Designing a nanobody against a Benincaseae reverse transcriptase

The surface this nanobody covers is mostly helical, with a few strand residues alongside, and it mixes charged side chains with small hydrophobic patches. It belongs to a reverse transcriptase from Benincaseae, possibly just one domain of that protein. Every structure and binding effect described here is a computational prediction, and none has been measured.

Target sequence: MSCVVQSSLVIEIVRRQSEDINLQKKLEKSKKGLEVEFELRTDRAIVKQGRLCVSNISKLKNAILEEAHSATYTMHPGSTKMYRTLKKTYWWSGMKREIAEYVDRCLICQ

Starting nanobody (VHH, 113 residues): QVQLVESGGGLVQPGRSLRLSCAASGYTVEYIKNAWYRQAPGKQRELVASIDSYGSTEYADSVKGRFTISRDNGKNTVYLQMNSLKPEDTAVYYCNVASEDYWGQGTQVTVSS

Modelled complex:
């Protein structure tokens, strides 16, 4: 027996999807066979090929980036490793570029 | 392409009822917040009612107890049941999906003797 524990961040990401017409349009196209990568999970989360879709909300994306870059191991991974880690869980348009920009702005990593 | 088509408006006497419909295409009404707004001449557009993806509803104080927002997911349609209509309910009624980018053309509701 297991209990699925969702972080407050994941809960907010899913809640904000229901306010995101662009994700809803992508889901609709997938249902019609025009973009086949988007699905609705039984918990109402929209995913792209299993990756949790994150709406274009700076606060949410910044929270994800900060957690991954300043994680409990105190490592500041480079943009390639950070992207490789985050893409396992999350998706948003321009994600790889935005991660690179985040790392470029990190004063500790300079 | 997202489209919203309102219908059901008209001229009615005070105390009567109307039901507005918003037929939606290009998205699924069940999965996103939908709302009704209204705009009277010379006034700003104001929220009347909303229904979120979980079915939770919100109403403007001026319409609570008289108006009911609902949806029929099989018809992909959002409704506004307007009971006990008052002259101050006279306005153009617009349906909206949570994004302010998409509005219908509106349907006129006029309440007068």
């Amino acid at each position: 027996m297991s209990c699925v524990v969702q972080s407050s961040l994941v809960i907010e990401i899913v809640r904000r999807q229901s306010e995101d017409i662009n994700l809803q349009k992508k889901l609709e196209k997938s249902k019609k066979g025009l973009e086949v990568e988007f699905e609705l999970r039984t918990d109402r989360a929209i995913v792209k090929q299993g990756r949790l879709c994150v709406s274009n909300i700076s606060k949410l994306k910044n929270a994800i980036l900060e957690e991954a870059h300043s994680a409990t191991y105190t490592m500041h991974p480079g943009s390639t490793k950070m992207y490789r880690t985050l893409k396992k869980t999350y998706w948003w348009s321009g994600m790889k570029r935005e991660i690179a920009e985040y790392v470029d702005r990190c004063l500790i990593c300079q | 392409q997202v489209q919203l088509v309102e219908s059901g408006g008209g001229l009615v006497q005070p105390g009567r009822s109307l039901r507005l419909s918003c037929a939606a295409s290009g998205y699924t009404v069940e999965y996103i917040k939908n709302a009704w707004y209204r705009q009277a001449p010379g006034k700003q557009r104001e929220l009347v009612a909303s229904i979120d993806s979980y079915g939770s509803t919100e109403y403007a104080d001026s319409v609570k107890g008289r108006f009911t927002i609902s949806r029929d997911n099989g018809k992909n349609t959002v409704y506004l049941q307007m009971n006990s209509l008052k002259p101050e309910d006279t306005a153009v009624y617009y349906c909206n999906v949570a994004s302010e980018d998409y509005w219908g053309q509106g349907t006129q509701v006029t309440v007068s003797s």

Numbering is sequential along each chain and follows no antibody scheme. At the start, the binder's Val2, Tyr27, Ile32, Val97 and Tyr102 gather around target Ile21. In CDR1, Glu30 forms a salt bridge with target Arg44, and Lys33 shares a backbone hydrogen bond with target Ser18. In CDR2, Ser53 and Tyr54 both meet Arg44. Each mutant is made from the best design so far, called the parent, and compared with it. All substitutions are in the binder.

1. The mutant assessed first has arginine in place of Tyr27, and its predicted binding is weaker than the parent's. This CDR1 tyrosine rests against target Ile21, whereas the mutant cannot be placed reliably on the target. Trading a hydrophobic contact for a charged side chain is a plausible cost in this setting. The starting design remains the parent.

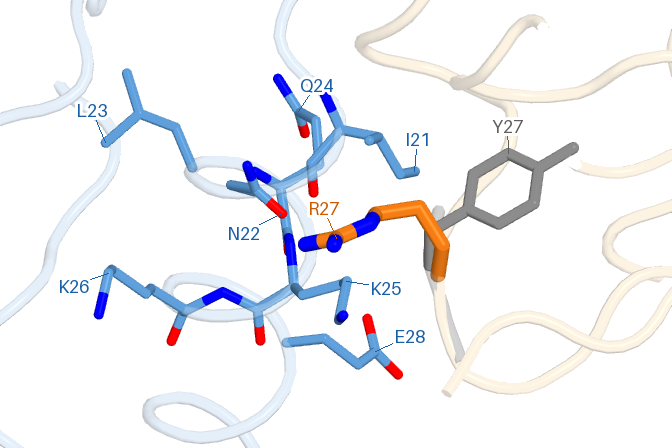
Arginine in place of Tyr27, overlaid on the parent's pose near target Ile21 and Lys25, with the old side chain gray, the new one orange and target residues blue. In every panel, a dashed line is a polar contact in that particular model; the description keeps to bonds found in a majority of the models.

2. With arginine in place of Tyr27, asparagine in place of Ser53 and leucine in place of Tyr54, modelled binding appears enhanced. In CDR2, Ser53's backbone hydrogen bond to target Arg44 gives way to Asn53 bonding to the backbone of target Val14 and leaning on Ser18. Leu54 keeps the tyrosine's contact with Arg44 and also reaches Val14 and Arg15. Binder Lys33 gains a salt bridge to target Glu19 and binder Asp52 meets Arg15, while binder Val2 leaves target Ile21 and Lys25.

Arg27 sits near the like charge of Lys25 and is unfavorable alone, so the CDR2 pair probably supplies the gain, though their shares cannot be separated. All three substitutions carry forward.

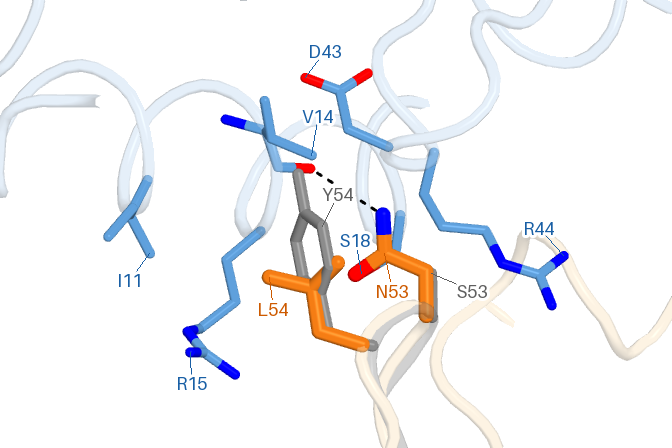
Asparagine in place of Ser53 and leucine in place of Tyr54 near target Val14, Arg15, Ser18 and Arg44, with the earlier binder overlaid on the mutant's pose.

3. Incorporating arginine in place of Tyr31 is predicted to reduce affinity sharply. The CDR1 tyrosine lies against target Leu27 and Leu40, and its backbone hydrogen bonds to Gln24. No dependable complex emerges with arginine, whose charge probably suits neither the leucines nor nearby target Arg44. The parent is kept.

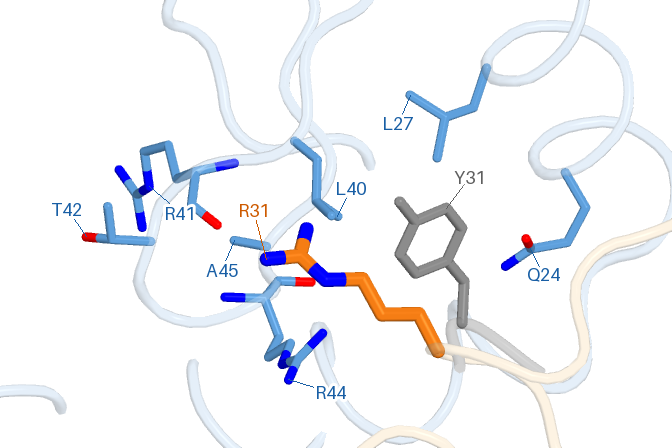
Arginine in place of Tyr31, overlaid on the parent's pose beside target Gln24, Leu27, Leu40 and Arg44.

4. Given leucine in place of Glu30, the binder's grip is expected to stay about the same. The salt bridge to target Arg44 goes, but leucine still touches that residue and adds Leu40. Next door, binder Tyr31 exchanges its backbone bond to target Gln24 for packing against Gln24 and Glu28 and a hydrogen bond to Glu28. These contacts seem to offset the lost charge pair. With no clear gain, Glu30 stays.

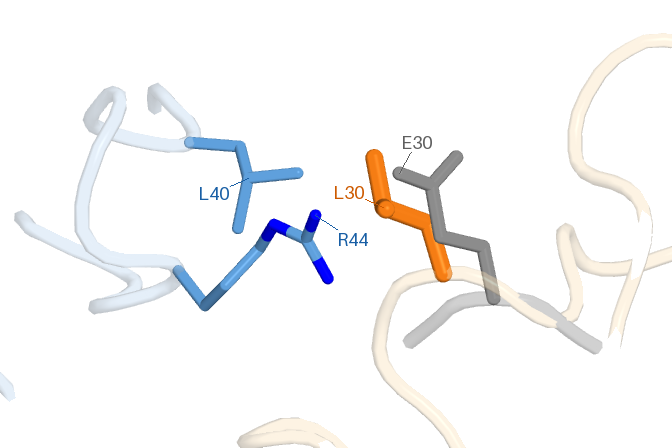
Leucine in place of Glu30, beside target Leu40 and Arg44.

5. The mutant with tyrosine in place of Arg27, arginine in place of Glu30 and serine in place of Asn53 should, by prediction, bind far less tightly than the parent. Its position on the target is uncertain. Arg30 would face target Arg44 with a like charge, and serine may be too short for Asn53's contacts with target Val14 and Ser18. Either could outweigh removing Arg27 from beside target Lys25. None of the three is kept.

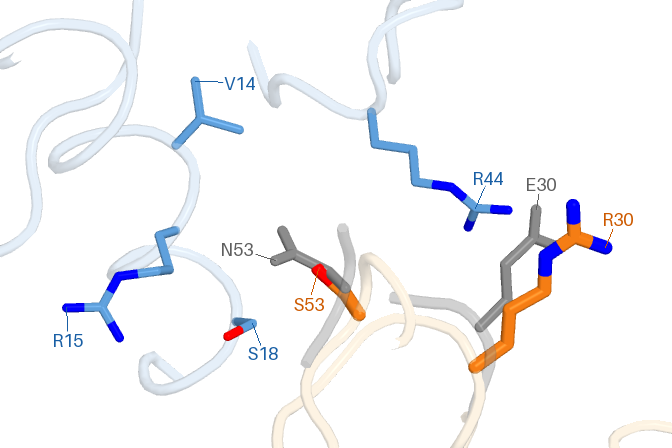
Serine in place of Asn53 and arginine in place of Glu30, with target Val14, Arg15, Ser18 and Arg44.

6. Here the mutant carries phenylalanine in place of Leu54, and its computed binding is much weaker than the parent's. Leucine fits among target Val14, Arg15 and Arg44, while the mutant finds no convincing placement. Both side chains are hydrophobic, so the trouble is probably the size or flat shape of the ring. Leu54 stays.

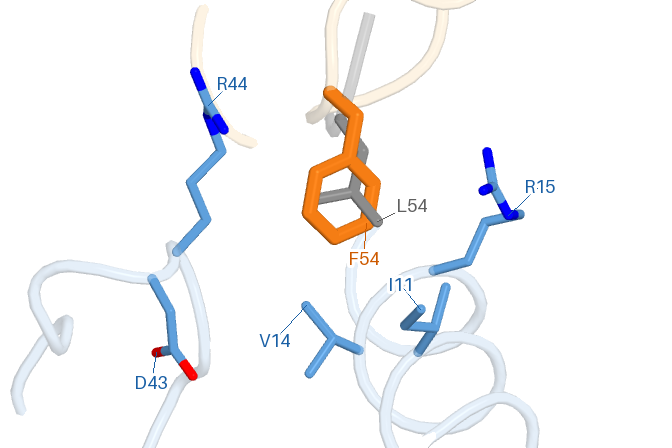
Phenylalanine in place of Leu54, among target Ile11, Val14, Arg15 and Arg44.

7. In the presence of isoleucine in place of Thr28 and arginine in place of Leu54, predicted binding appears greatly diminished. The complex is too uncertain to read new contacts from. Isoleucine lacks the hydroxyl of CDR1's Thr28, which hydrogen bonds to target Glu28, and Arg54 would sit between target Arg15 and Arg44. Both are plausible costs, and the parent stands.

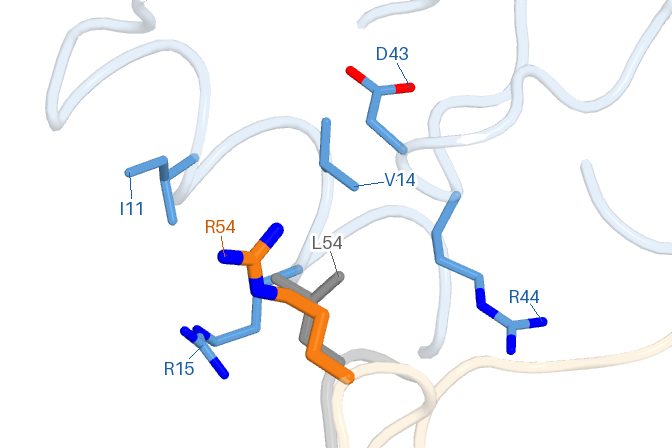
Arginine in place of Leu54, overlaid on the parent's pose near target Val14, Arg15 and Arg44.

8. Introducing tryptophan in place of Tyr31, arginine in place of Ile32 and serine in place of Ala98 is computed to cut affinity severely. In the parent, Tyr31 covers target Leu27 and Leu40, Ile32 leans on Gln24, and CDR3's Ala98 only grazes the target. The mutant has no well-defined binding mode. Added bulk or charge in CDR1 may be responsible, but no substitution is isolated and all are dropped.

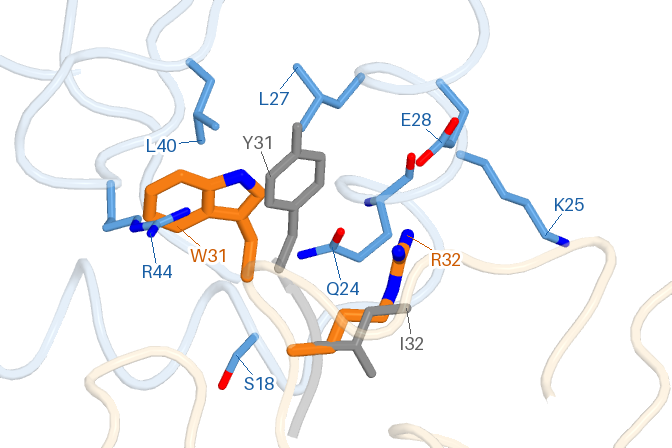
Tryptophan in place of Tyr31 and arginine in place of Ile32, overlaid on the parent's pose near target Gln24, Leu27 and Leu40.

9. Provided aspartate stands in place of Gly55, the binder's hold is predicted to tighten. This CDR2 glycine has no consistent partner, whereas aspartate forms a salt bridge with target Arg44. Binder Asn53 adds a backbone hydrogen bond to the same arginine, and binder Tyr31 swaps its backbone bond to target Gln24 for packing there and a hydrogen bond to Glu28. An acid at an unused position beside a positive charge is the likely source of the gain. This mutant becomes the parent.

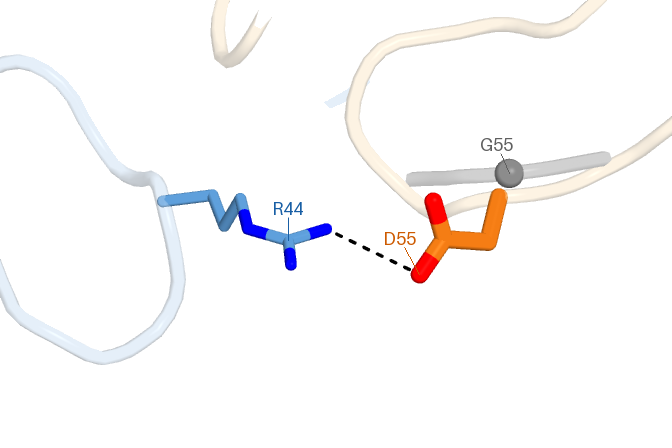
Aspartate in place of Gly55, beside target Arg44.

10. The mutant with lysine in place of Leu54 is expected to bind far less tightly than the parent. Leucine now rests on target Val14 and Arg15, and the lysine version cannot be positioned with any certainty. A positive charge is probably unwelcome so close to target Arg15 and Arg44. Leucine is retained.

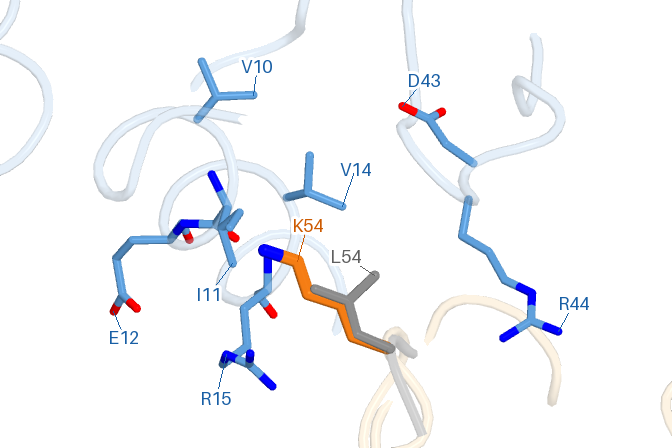
Lysine in place of Leu54, overlaid on the parent's pose near target Val14, Arg15 and Arg44.

11. This mutant combines leucine in place of Ile32, serine in place of Asn53 and tyrosine in place of Leu54, and its modelled binding is far weaker than the parent's. No trustworthy arrangement is found. Restoring the original residues at 53 and 54 probably undoes their fit against target Val14, Arg15 and Ser18, though altered branching at 32, against target Gln24, could also matter. The parent is unchanged.

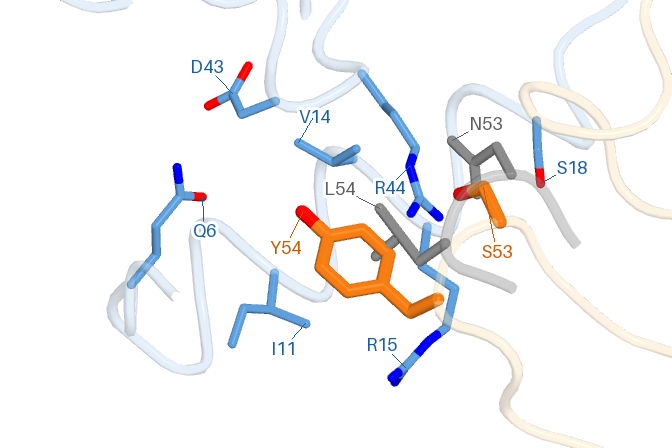
Tyrosine in place of Leu54 and serine in place of Asn53, with target Val14, Arg15, Ser18 and Arg44.

12. With leucine in place of Gly26, isoleucine in place of Thr28 and histidine in place of Tyr31, computed binding appears diminished. Gly26 skims target Glu28, and Leu26 finds no steady partner. Ile28 loses threonine's hydrogen bond to target Lys31 and merely brushes Ile21. His31 keeps the packing on target Gln24, Leu27 and Leu40, but hydrogen bonds to Gln24 and Lys31 instead of Glu28. Binder Glu30 also loses its salt bridge to Arg44. The lost polar contacts across CDR1 may outweigh the new ones, and the mutant is set aside.

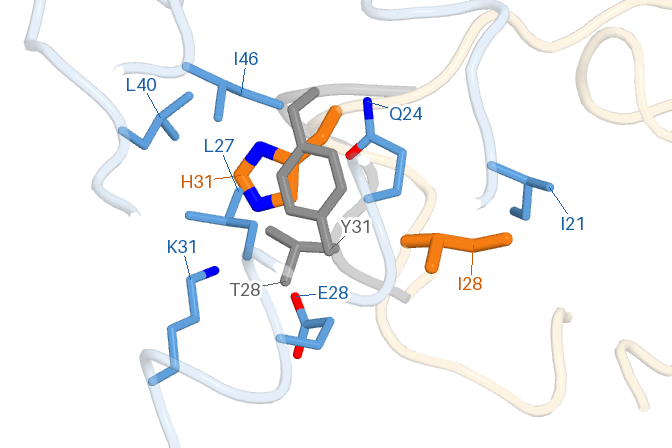
Histidine in place of Tyr31 and isoleucine in place of Thr28, with target Ile21, Gln24, Glu28, Lys31 and Leu40.

13. Incorporating serine in place of Gly26, asparagine in place of Thr28 and asparagine in place of Leu54 is predicted to lower affinity greatly. The mutant's contacts cannot be read reliably. Asparagine is close to leucine in size but polar, so it may sit poorly on target Val14. The CDR1 changes could also disturb Thr28's bond to target Lys31. Nothing carries forward.

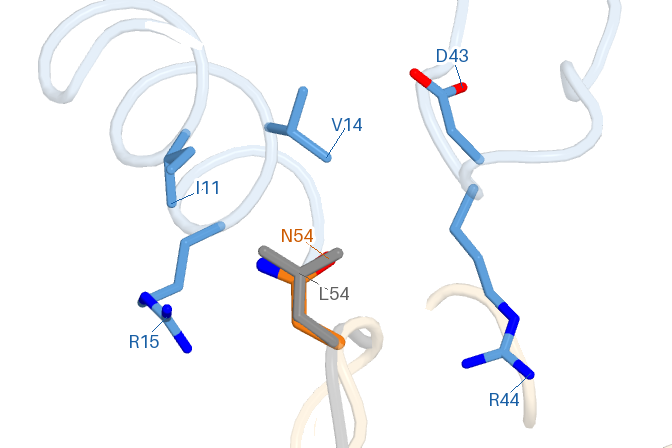
Asparagine in place of Leu54, overlaid on the parent's pose near target Ile11, Val14, Arg15 and Arg44.

14. Given histidine in place of Glu30 and arginine in place of Ser99, the binder's hold is expected to loosen markedly. Histidine gives up the negative charge that pairs with target Arg44, while CDR3's Ser99 only skims target Glu19 and Ile21. Since leucine is tolerated at 30 in an earlier parent, the lost salt bridge may not be the whole story, and there is no credible complex to settle it. The parent stays.

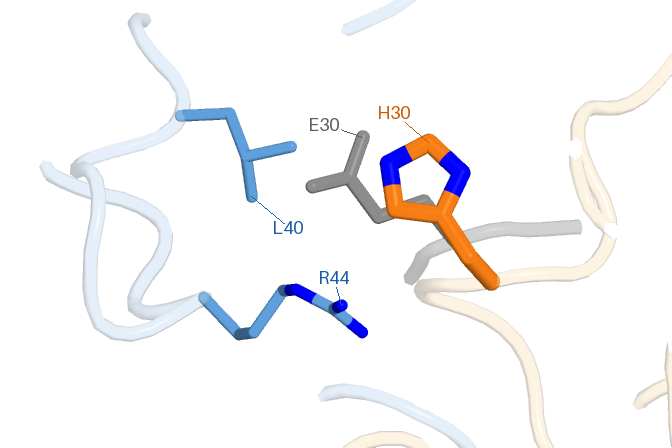
Histidine in place of Glu30, beside target Leu40 and Arg44.

15. The mutant with glutamate in place of Gly26, glutamine in place of Asp52 and valine in place of Glu100 should bind much less tightly than the parent, according to the prediction. Asp52 in CDR2 forms a salt bridge with target Arg15, which neutral glutamine cannot reproduce. That is the most visible cost, as Gly26 and Glu100 have little or no target contact, but the mutant's placement is unresolved and they cannot be ruled out. All three are discarded.

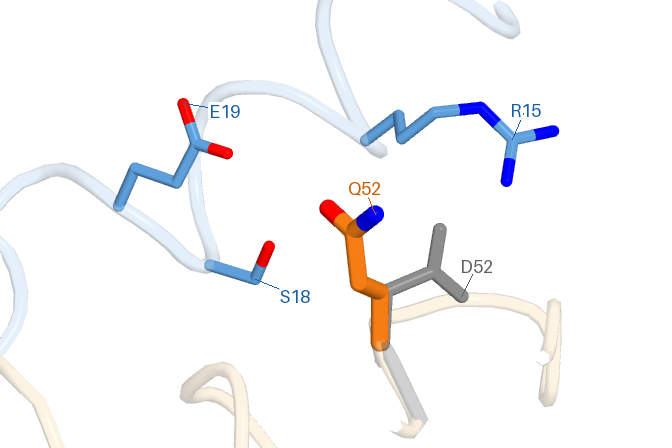
Glutamine in place of Asp52, overlaid on the parent's pose near target Arg15, Ser18 and Glu19.

16. The substitution assessed here is arginine in place of Glu100, and predicted binding is far weaker than the parent's. This CDR3 glutamate makes no lasting contact with the target, and the mutant yields no reliable complex, so the contacts do not explain why the charge reversal costs so much. Glu100 stays.

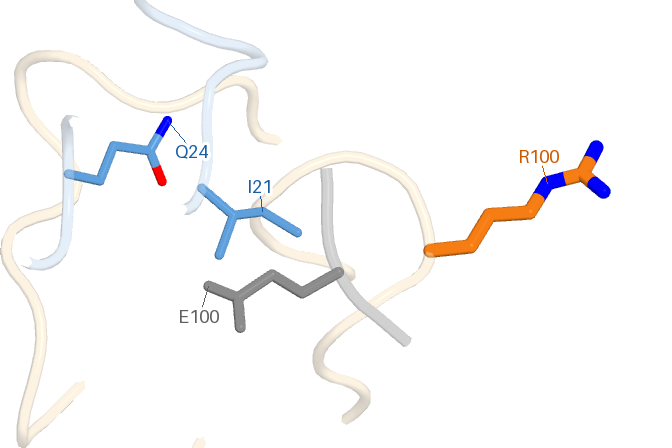
Arginine in place of Glu100, overlaid on the parent's pose near target Ile21 and Gln24.

17. In the presence of valine in place of Tyr31 and glycine in place of Ser99, modelled binding appears enhanced. Val31 gives up tyrosine's contacts with target Leu27 and Glu28, settles against Leu40 and Arg44, and recovers the backbone hydrogen bond to Gln24. Gly99 loses serine's marginal contacts, and binder Leu54 slips off target Val14. A compact hydrophobic residue may let CDR1 seat better, although glycine's flexibility in CDR3 could contribute too. Both substitutions enter the parent.

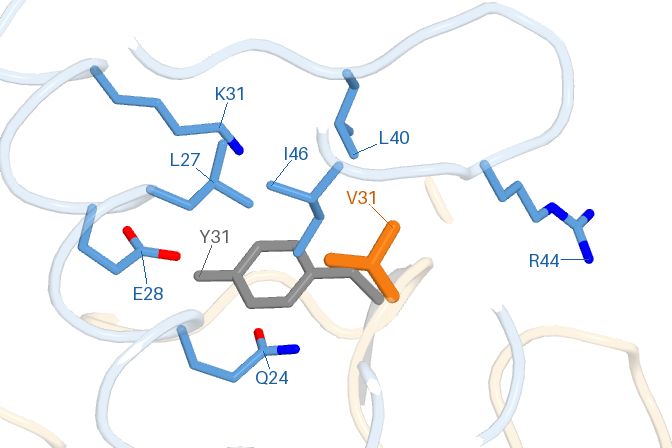
Valine in place of Tyr31, with target Gln24, Leu27, Glu28, Leu40 and Arg44.

18. Introducing threonine in place of Lys33, isoleucine in place of Asn53 and threonine in place of Ser56 is computed to reduce affinity steeply. No clear binding mode results. Thr33 cannot replace lysine's salt bridge to target Glu19, and Ile53 has no amide to bond with the backbone of target Val14. These seem likelier causes than the change at Ser56, which hardly reaches target Arg15. The parent is retained.

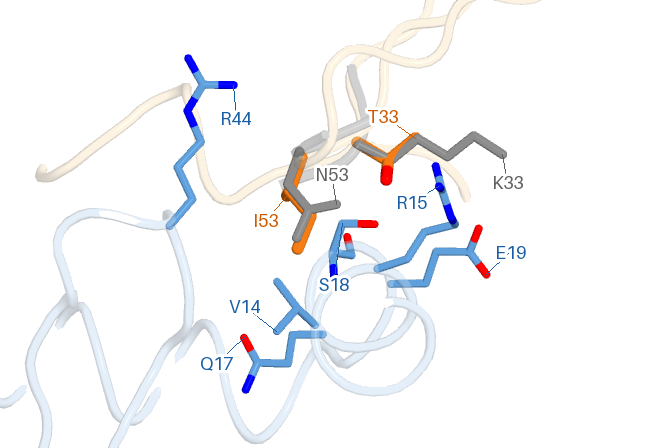
Isoleucine in place of Asn53 and threonine in place of Lys33, overlaid on the parent's pose near target Val14, Ser18, Glu19 and Arg44.

19. With tyrosine in place of Arg27, leucine in place of Ile32 and tyrosine in place of Asn53, the binder's grip is predicted to loosen greatly. In the parent, Arg27 makes only glancing contact, Ile32 rests on target Gln24, and Asn53 links target Val14, Ser18 and Arg44. A large ring may not fit the asparagine's site, but with simultaneous changes and no dependable structure that remains an inference. The mutant is not adopted.

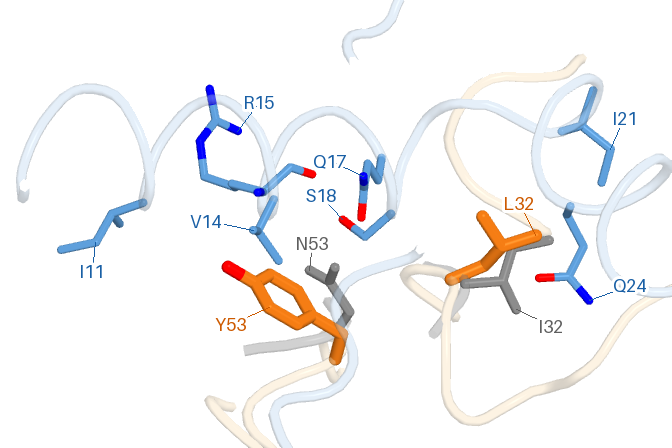
Tyrosine in place of Asn53 and leucine in place of Ile32, with target Val14, Ser18, Ile21 and Gln24.

The best design overall is mutant 17: QVQLVESGGGLVQPGRSLRLSCAASGRTVEVIKNAWYRQAPGKQRELVASIDNLDSTEYADSVKGRFTISRDNGKNTVYLQMNSLKPEDTAVYYCNVAGEDYWGQGTQVTVSS

It differs from the start by Arg27, Val31, Asn53, Leu54, Asp55 and Gly99. Its predicted binding is far better than the starting nanobody's, with moderate confidence in the modelled interface.

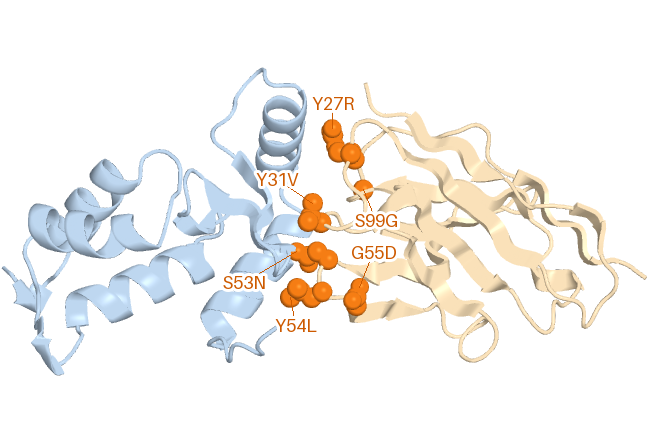
The whole final complex, with the target pale blue, the binder pale orange and the side chains that differ from the start as orange spheres.

The predictions favor a binder that holds this target mainly through CDR1 and CDR2. In CDR2 they favor acids facing the target's arginines, with Asp52 on Arg15 and Asp55 on Arg44. Asp55 is the only gain traced to a single substitution. Between the acids, position 53 appears to need a small hydrogen bond donor such as asparagine for the backbone of target Val14, and position 54 an aliphatic side chain such as leucine.

In CDR1, the favored arrangement has the hydroxyl-bearing Thr28 at target Glu28 and Lys31, hydrophobic Val31 on target Leu40, Ile32 on target Gln24, and positive Lys33 paired with target Glu19 while its backbone bonds to Ser18. Position 30 can meet target Arg44 with either glutamate or leucine.

The clearest things to avoid, each predicted to be very costly alone, are phenylalanine or lysine at 54 and arginine at 31 or 100. Arginine at 27 is also unfavorable alone in the starting design, so its presence in the final one is no proof that it helps. Replacing Thr28, Ile32, Lys33, Asp52 or Asn53 is disfavored in every mutant that does so, though that evidence comes only from combined substitutions.